A nanobody against a cyanobacterial Cys-tRNA(Pro)/Cys-tRNA(Cys) deacylase

The surface covered by this nanobody centred on a β-strand near the target's N-terminus, with acidic side chains toward one end and a hydrophobic patch of leucines and a tryptophan alongside. The target was the Cys-tRNA(Pro)/Cys-tRNA(Cys) deacylase from Cyanobacteriota. Every structure and outcome here reflects a computed picture of the interface, and none was measured at the bench.

Target sequence: MKTNAARLLDALDIDYGILTYPVDPNNLVAGATADKLGLPHDQVFKTLVIRGDRNGICLAVLAANAQLNLKALAKLTKDRKVLPVPLKEVQPLTGYIRGGVTALACKRHYPTYVDEWIEAHDHIAVSAGMRGAMLWLTPQDYIKATQATVGAIAM

Starting nanobody: QVQLVETGGGLVQAGGSLRLSCAASGRTISKYSIAWFRQAPGTEREFVALIHFLDMTLYADSVKGRFVISRDNDKNMAYLQMNSLKSEDTAIYYCGASRGKEIFPNIDEDEFDYWGQGTQVTVSS

Backbone model:
Amino acid sequence: MKTNAARLLDALDIDYGILTYPVDPNNLVAGATADKLGLPHDQVFKTLVIRGDRNGICLAVLAANAQLNLKALAKLTKDRKVLPVPLKEVQPLTGYIRGGVTALACKRHYPTYVDEWIEAHDHIAVSAGMRGAMLWLTPQDYIKATQATVGAIAM
Amino acid sequence: QVQLVETGGGLVQAGGSLRLSCAASGRTISKYSIAWFRQAPGTEREFVALIHFLDMTLYADSVKGRFVISRDNDKNMAYLQMNSLKSEDTAIYYCGASRGKEIFPNIDEDEFDYWGQGTQVTVSS
């Protein structure tokens, strides 16, 4: 597997595994992916592309079944208001398609915020940057690779 | 160069338990996935269990719930705890090691670069 996300992890000498699963183009939600992998829904993490009214685009990373706390995120980003970007903007902003969005190796660097629940696990699954593949790694290595700020951003 | 040696095989009655060990030398197995395969006479070698180097595990349907794979990187060991043994579990058990990163539903023996010589498990009725 040679995604840009995997190449970044290789360049950082980070250990990771690659989990593959069948893709249902009609059901791309992270919870369905967790079911296919046989993993708890709070061990699979989704990446949302968020626009702040002052500071622009950032990435929010949280458990598959958690909801983003927009007010909590806005406080961390120092914006008055943050909102998810429309789906049509995701690929132009990140280089990734829906169901394959990852904070690893986006075509531009964006500030990344990860929900503190990520640290509750020894290992986590995140998108590999393509549909049908997840990366399996420690949360510490993930935070290092994304340079993420950890905070309470899920509800 | 990884050398693997299986131990712990033997004769056991149906319903019993047995623990296989896979001792590695030459290199630490901390960055290797370890798998157990088995082969009964007249059959092809079949997948039993895998533990990825980041500790995710996979099991063949025939052993799920009865067998537990584990590893101890400090001792350079992997283990297969076999419970509720059945006569169809009779086979030579081989441990294999791979640096491959993939965790697939269908683990192929060709993914493994190093193999032990095997240990016989015989389950009597």
């Amino acid at each position: 597997m040679k995604t840009n996300a995997a190449r970044l992890l290789d360049a950082l000498d980070i250990d990771y595994g690659i989990l593959t699963y069948p893709v249902d183009p009609n059901n791309l939600v992270a919870g369905a992916t967790a079911d296919k992998l046989g993993l708890p829904h709070d061990q699979v993490f989704k990446t949302l592309v968020i626009r702040g009214d002052r500071n622009g685009i950032c990435l929010a990373v949280l458990a598959a079944n958690a909801q983003l706390n927009l007010k909590a995120l806005a406080k961390l980003t120092k914006d008055r208001k943050v909102l998810p970007v429309p789906l049509k903007e995701v690929q132009p902003l990140t280089g990734y398609i829906r169901g394959g969005v990852t904070a690893l190796a986006c075509k531009r660097h964006y500030p990344t915020y990860v929900d503190e629940w990520i640290e509750a696990h020894d290992h986590i699954a995140v998108s590999a940057g393509m549909r049908g593949a997840m990366l399996w790694l420690t949360p510490q290595d993930y935070i290092k690779a994304t340079q993420a700020t950890v905070g309470a951003i899920a509800m | 160069q990884v050398q693997l040696v299986e131990t712990g095989g033997g004769l056991v009655q149906a319903g019993g338990s047995l623990r296989l060990s896979c001792a590695a030398s030459g290199r630490t197995i901390s960055k290797y996935s370890i798998a157990w395969f088995r082969q009964a006479p007249g059959t092809e070698r079949e997948f039993v269990a895998l533990i990825h180097f980041l500790d995710m595990t996979l099991y063949a349907d025939s052993v799920k719930g009865r067998f537990v794979i584990s590893r101890d990187n400090d001792k350079n060991m992997a283990y297969l705890q076999m419970n509720s043994l059945k006569s169809e579990d009779t086979a030579i058990y081989y441990c294999g090691a791979s640096r491959g990163k993939e965790i697939f539903p269908n683990i192929d023996e060709d993914e493994f670069d190093y193999w032990g010589q095997g240990t016989q498990v015989t389950v009597s009725s």

Residues are numbered sequentially along each chain, without an antibody scheme. In the starting model, binder Lys101 and Ile103 of CDR3 paired their backbones with that of target Ile18. From CDR2, Met56 lay against target Leu19, Leu39 and Trp136, while Leu54 met target Asp15, Tyr16, His123 and Trp136. Target Asp15 also touched binder Phe53 and formed a salt bridge with Lys31 of CDR1. This design was the first baseline, the running best on which each substitution was made and judged.

The first trial, Met56→Trp, was predicted to weaken binding. Methionine had fitted against the target's hydrophobic patch, but with tryptophan the nanobody could not be placed reliably. The rigid indole may have been too bulky there.

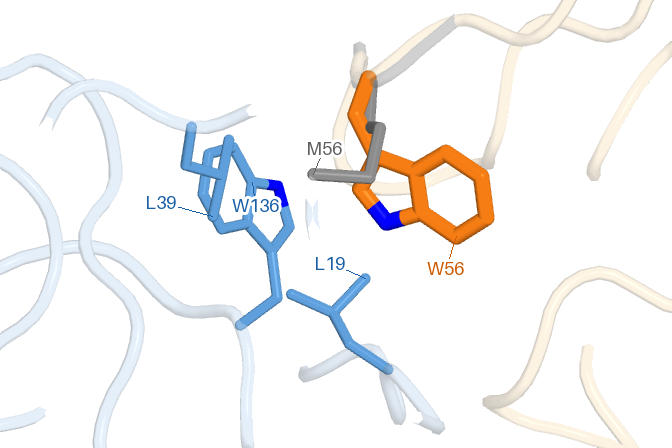
Met56→Trp laid onto the earlier pose, with the old side chain gray, the new one orange, and target Leu19, Leu39 and Trp136 blue. Throughout, dashed lines are the polar contacts of just the one model drawn; a bond that most other predictions lack is treated as absent in the text.

For Lys31→Arg, the predicted effect was negative. Arginine could in principle have kept the salt bridge to target Asp15, yet the pose became uncertain, leaving no contacts to explain the result.

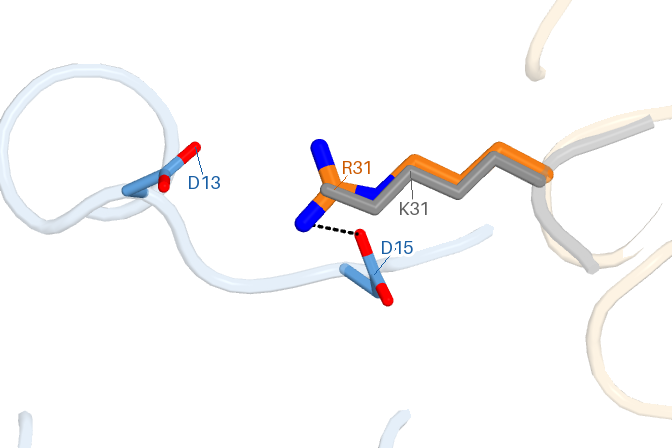
Lys31→Arg beside target Asp13 and Asp15.

Leu54→Ile was predicted to be harmful. Leucine had combined close packing with backbone hydrogen bonds to target His123 and Trp136, and its isomer gave no dependable complex. Branching nearer the backbone perhaps disturbed that arrangement.

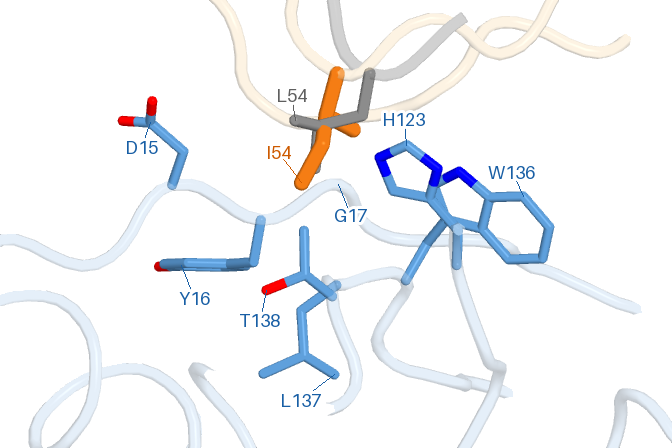
Leu54→Ile among target residues including Asp15, Tyr16, His123 and Trp136.

Phe104→Ser was predicted to strengthen binding and became the baseline. Both side chains only grazed target Thr20, but binder His52 now reached target Gly17, and binder Ile103 settled against target Ile18. Removing a large, little-used ring may have let the loops sit closer.

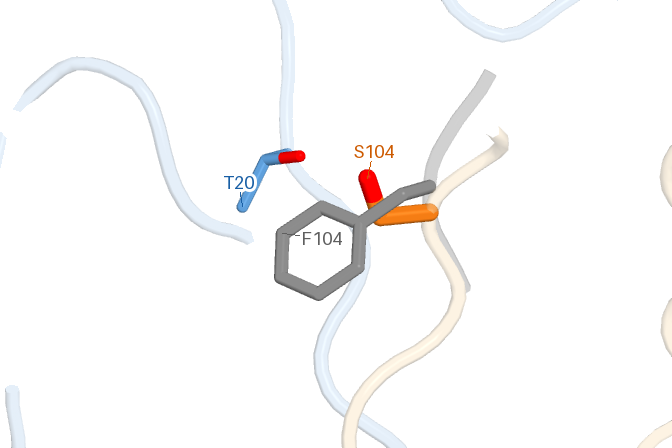
Phe104→Ser near target Thr20.

Met56→Trp, tried on this new baseline, was predicted to be severely damaging. Methionine's contacts with the target's hydrophobic patch again gave way to an uncertain pose, consistent with a limit on size.

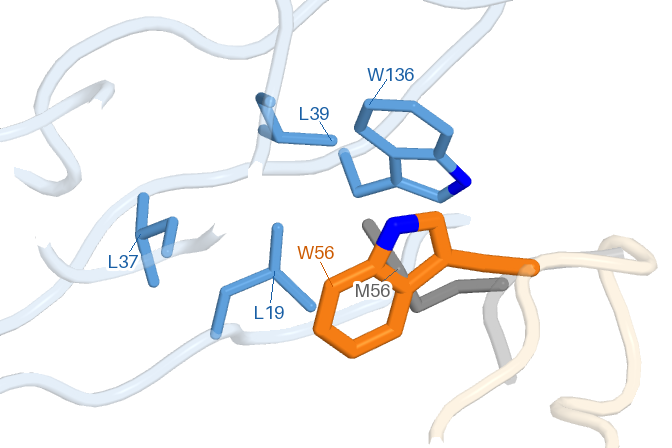
Met56→Trp with target Leu19, Leu37, Leu39 and Trp136.

Met56→Trp + Asn106→Glu had a strongly negative predicted effect. Binder Asn106 had made no lasting contact, and the double variant had no reliable placement. Tryptophan was the likelier cause, having done the same alone.

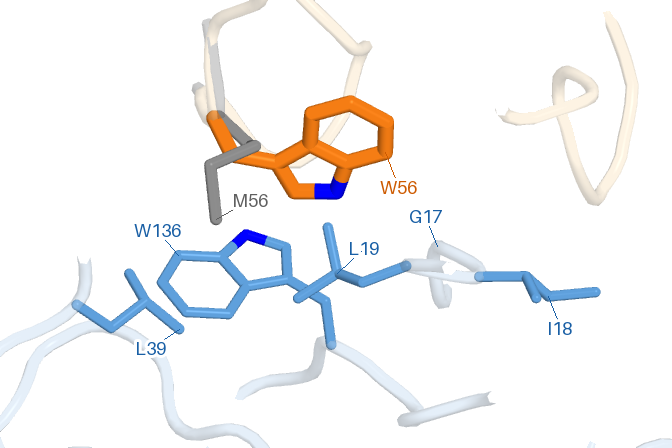
Met56→Trp laid onto the earlier pose, near target Gly17, Ile18, Leu19, Leu39 and Trp136.

Asn106→Glu by itself was predicted to weaken binding. Neither residue engaged the target steadily, but binder Ile103 lost its packing against target Ile18, suggesting an indirect effect on CDR3.

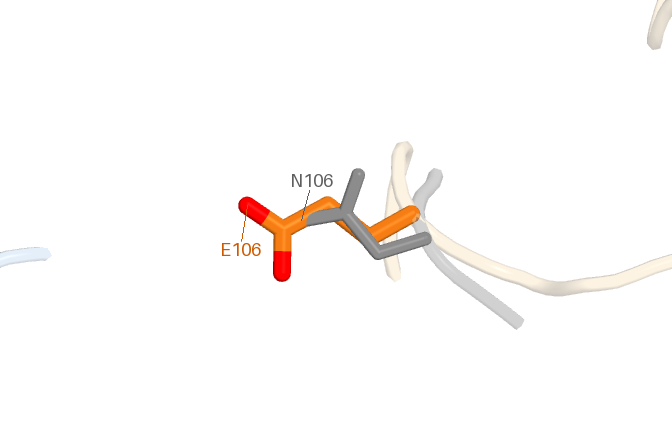
Asn106→Glu, with no target residue near enough to draw.

Ser104→Asn + Pro105→Val was predicted to be advantageous, and both were carried forward. Asn104 hydrogen-bonded to target Thr20, which serine had only brushed. Where proline had made no steady contact, Val105 paired its backbone with that threonine and rested against target Tyr21 and Leu37. Valine has the backbone NH that proline lacks, which plausibly helped extend the strand pairing, although neither substitution was tested alone. Elsewhere, binder Lys101 gained a salt bridge to target Asp10, and binder Glu102 reached target Met1 and Ile18. Binder Lys31 and Phe53 eased away from target Asp15, as did binder His52 from target Gly17.

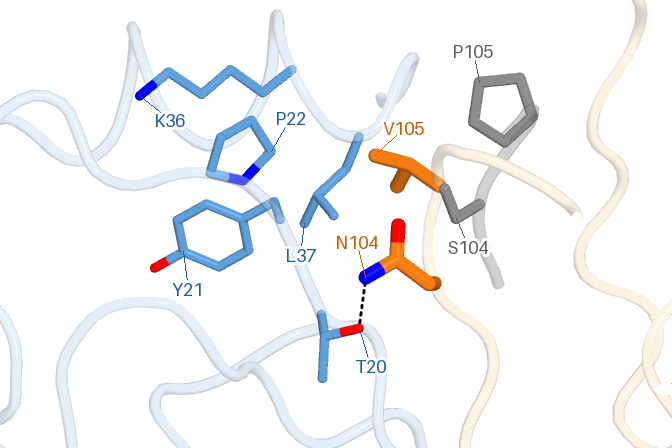
Ser104→Asn + Pro105→Val, with the old binder laid onto the new pose, beside target Thr20, Tyr21, Pro22, Lys36 and Leu37.

His52→Met, in CDR2, was predicted to be helpful and joined the baseline. Histidine had skimmed target Gly17 and Trp136, whereas methionine lay along target Gly17, Ile18 and Leu19. A flexible, nonpolar chain probably suited this stretch of strand better. Binder Phe53 also gained contact with target Asp15 and Tyr16, and binder Leu54 with target His123.

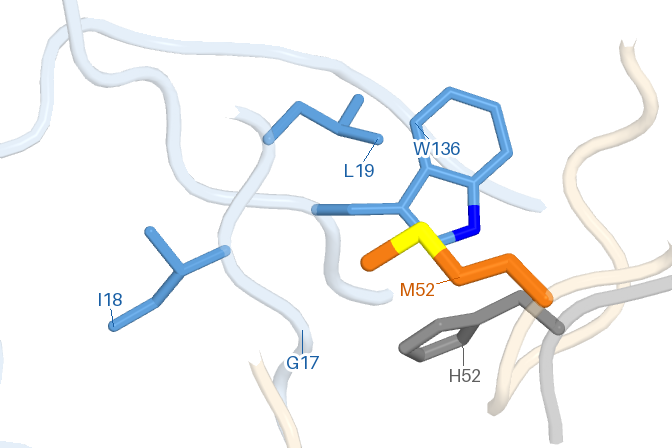
His52→Met with target Gly17, Ile18, Leu19 and Trp136.

Met56→Ile + Ile103→Asn was predicted to be very harmful. Binder Met56 had covered the hydrophobic patch, and binder Ile103 had paired its backbone with target Ile18 and Thr20. With both replaced, no trustworthy pose emerged, and either substitution could have been responsible.

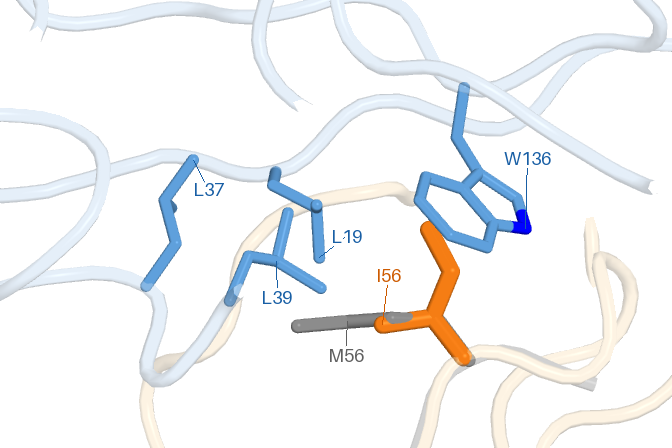
Met56→Ile laid onto the earlier pose, with target Leu19, Leu37, Leu39 and Trp136.

Met56→Tyr was predicted to strengthen binding greatly and was kept. Tyrosine preserved methionine's contacts with target Leu19, Leu37, Leu39 and Trp136 and added a hydrogen bond to the backbone of that Leu37. A single ring with a polar tip apparently both filled the patch and anchored to its rim. The gain came despite binder Met52 losing contact with target Ile18, and binder Leu54 with target His123.

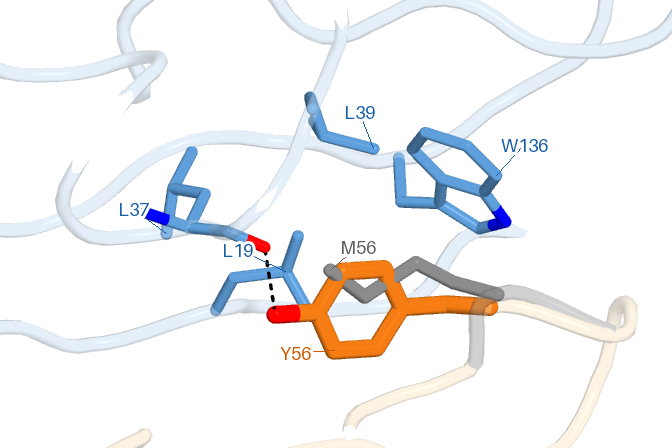
Met56→Tyr with target Leu19, Leu37, Leu39 and Trp136.

For Val105→Arg, the predicted effect was strongly negative. Arginine hydrogen-bonded to the backbone of target Lys36 but gave up valine's pairing with target Thr20 and its packing against target Tyr21 and Leu37. Binder Tyr56 also stopped packing against that leucine. The long, charged chain seemed a poor match for this nonpolar corner.

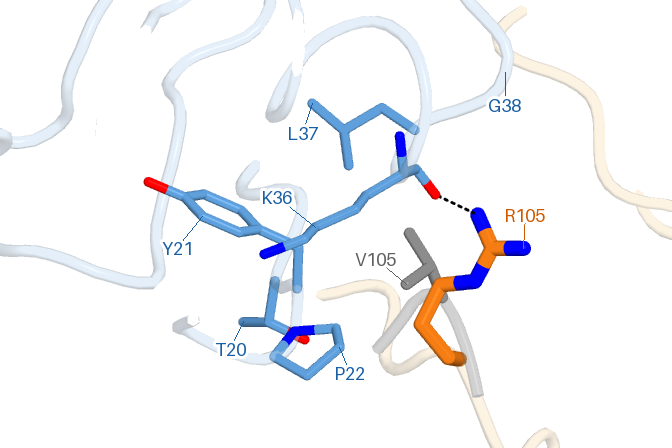
Val105→Arg near target Thr20, Tyr21, Pro22, Lys36, Leu37 and Gly38.

Ser98→Thr was predicted to be neutral, and the baseline stood. Neither residue made lasting contact with the target from this CDR3 position, so the extra methyl group presumably had little to act on.

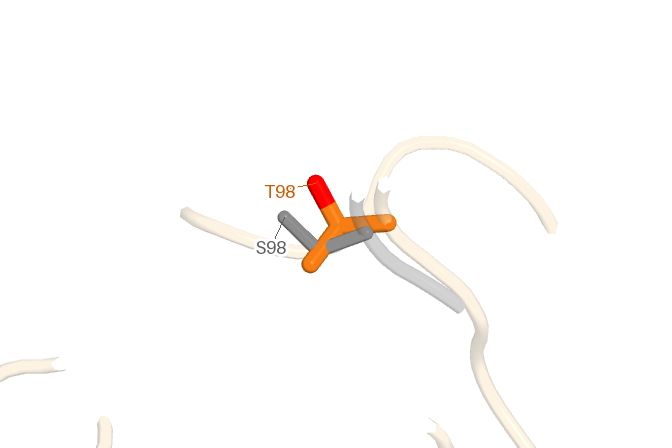
Ser98→Thr, with no target residue close enough to show.

Lys31→Arg + Asn106→Glu was predicted to be tolerated, without a gain, and was not kept. Arg31 formed a salt bridge with target Asp15, and Glu106 leaned on target Pro22, where their predecessors had made only glancing contact. Each substitution alone had been predicted to harm an earlier baseline, so their effects probably depended on the surrounding interface.

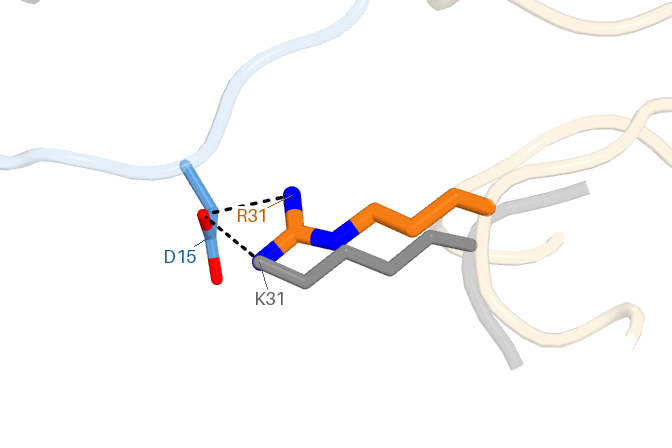
Lys31→Arg beside target Asp15.

Tyr56→Ser was predicted to weaken binding sharply, and the nanobody no longer took up a definite position. Serine keeps a hydroxyl, but was presumably too short either to cover the hydrophobic patch or to reach the backbone of target Leu37.

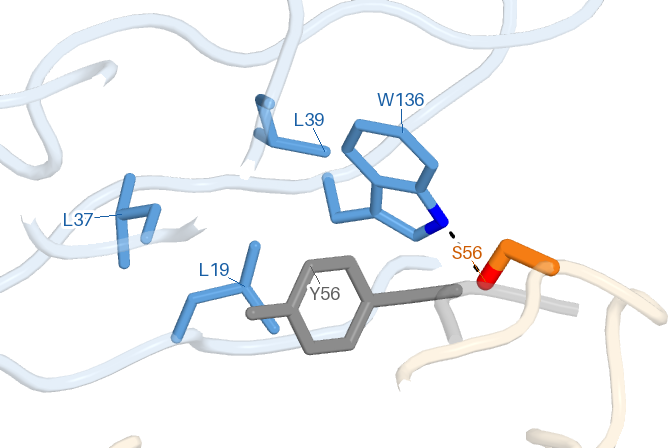
Tyr56→Ser with target Leu19, Leu37, Leu39 and Trp136.

Lys101→Leu + Asn104→Gln was predicted to be highly damaging. Leu101 retained the backbone pairing with target Ile18 but could not replace the salt bridge to target Asp10. Gln104, one carbon longer than asparagine, lost the hydrogen bond to target Thr20, and binder Val105 slipped off target Leu37. The lost polar contacts were a likely cause, though their shares could not be separated.

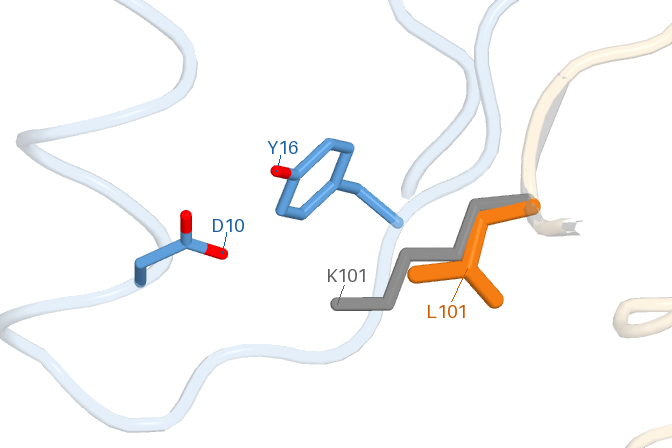
Lys101→Leu near target Asp10 and Tyr16.

Tyr56→Leu had a negative predicted effect. Leucine still met target Leu19, Leu39 and Trp136, but neither touched nor hydrogen-bonded to target Leu37, which binder Val105 also left. Retaining most of the nonpolar contact may explain why it fared less badly than serine.

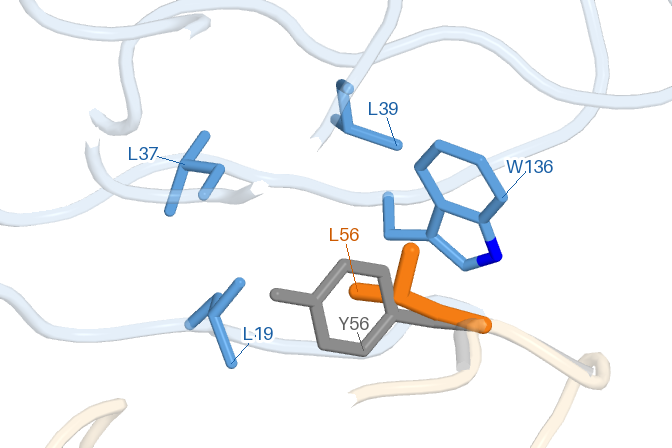
Tyr56→Leu with target Leu19, Leu37, Leu39 and Trp136.

The best design overall carried His52→Met + Met56→Tyr + Phe104→Asn + Pro105→Val. It was predicted to bind far more strongly than the starting nanobody, with a confidently modelled interface.

Final nanobody: QVQLVETGGGLVQAGGSLRLSCAASGRTISKYSIAWFRQAPGTEREFVALIMFLDYTLYADSVKGRFVISRDNDKNMAYLQMNSLKSEDTAIYYCGASRGKEINVNIDEDEFDYWGQGTQVTVSS

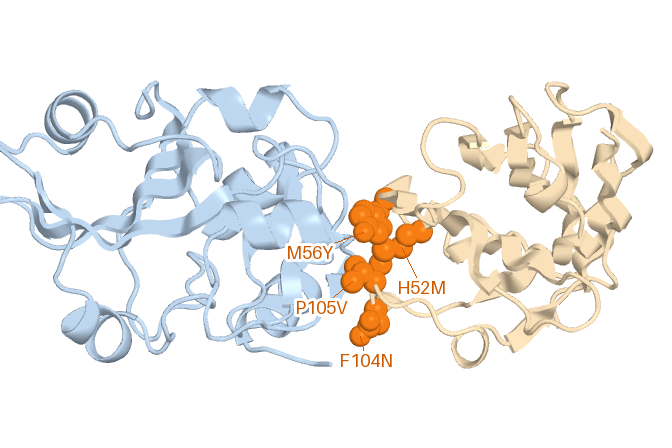
The whole final complex, with the target pale blue, the binder pale orange and the side chains that differ from the start as orange spheres.

Taken together, the predictions favored a binder that paired CDR3 with the target's strand while CDR2 covered the hydrophobic patch beside it. Binder positions 101, 103 and 105 supplied the backbone hydrogen bonds to target Ile18 and Thr20. The preferred loop had a positive charge at 101 facing target Asp10, a short amide at 104 for target Thr20, and a compact nonpolar residue with a free backbone NH at 105. In CDR2, the predictions favored a flexible nonpolar chain at 52, leucine at 54 and above all tyrosine at 56, which spanned the patch and bonded to the backbone of target Leu37. They disfavored tryptophan or serine at 56, and leucine there fell short of tyrosine. They also argued against isoleucine at 54, arginine at 105, and the pairs Met56→Ile + Ile103→Asn and Lys101→Leu + Asn104→Gln.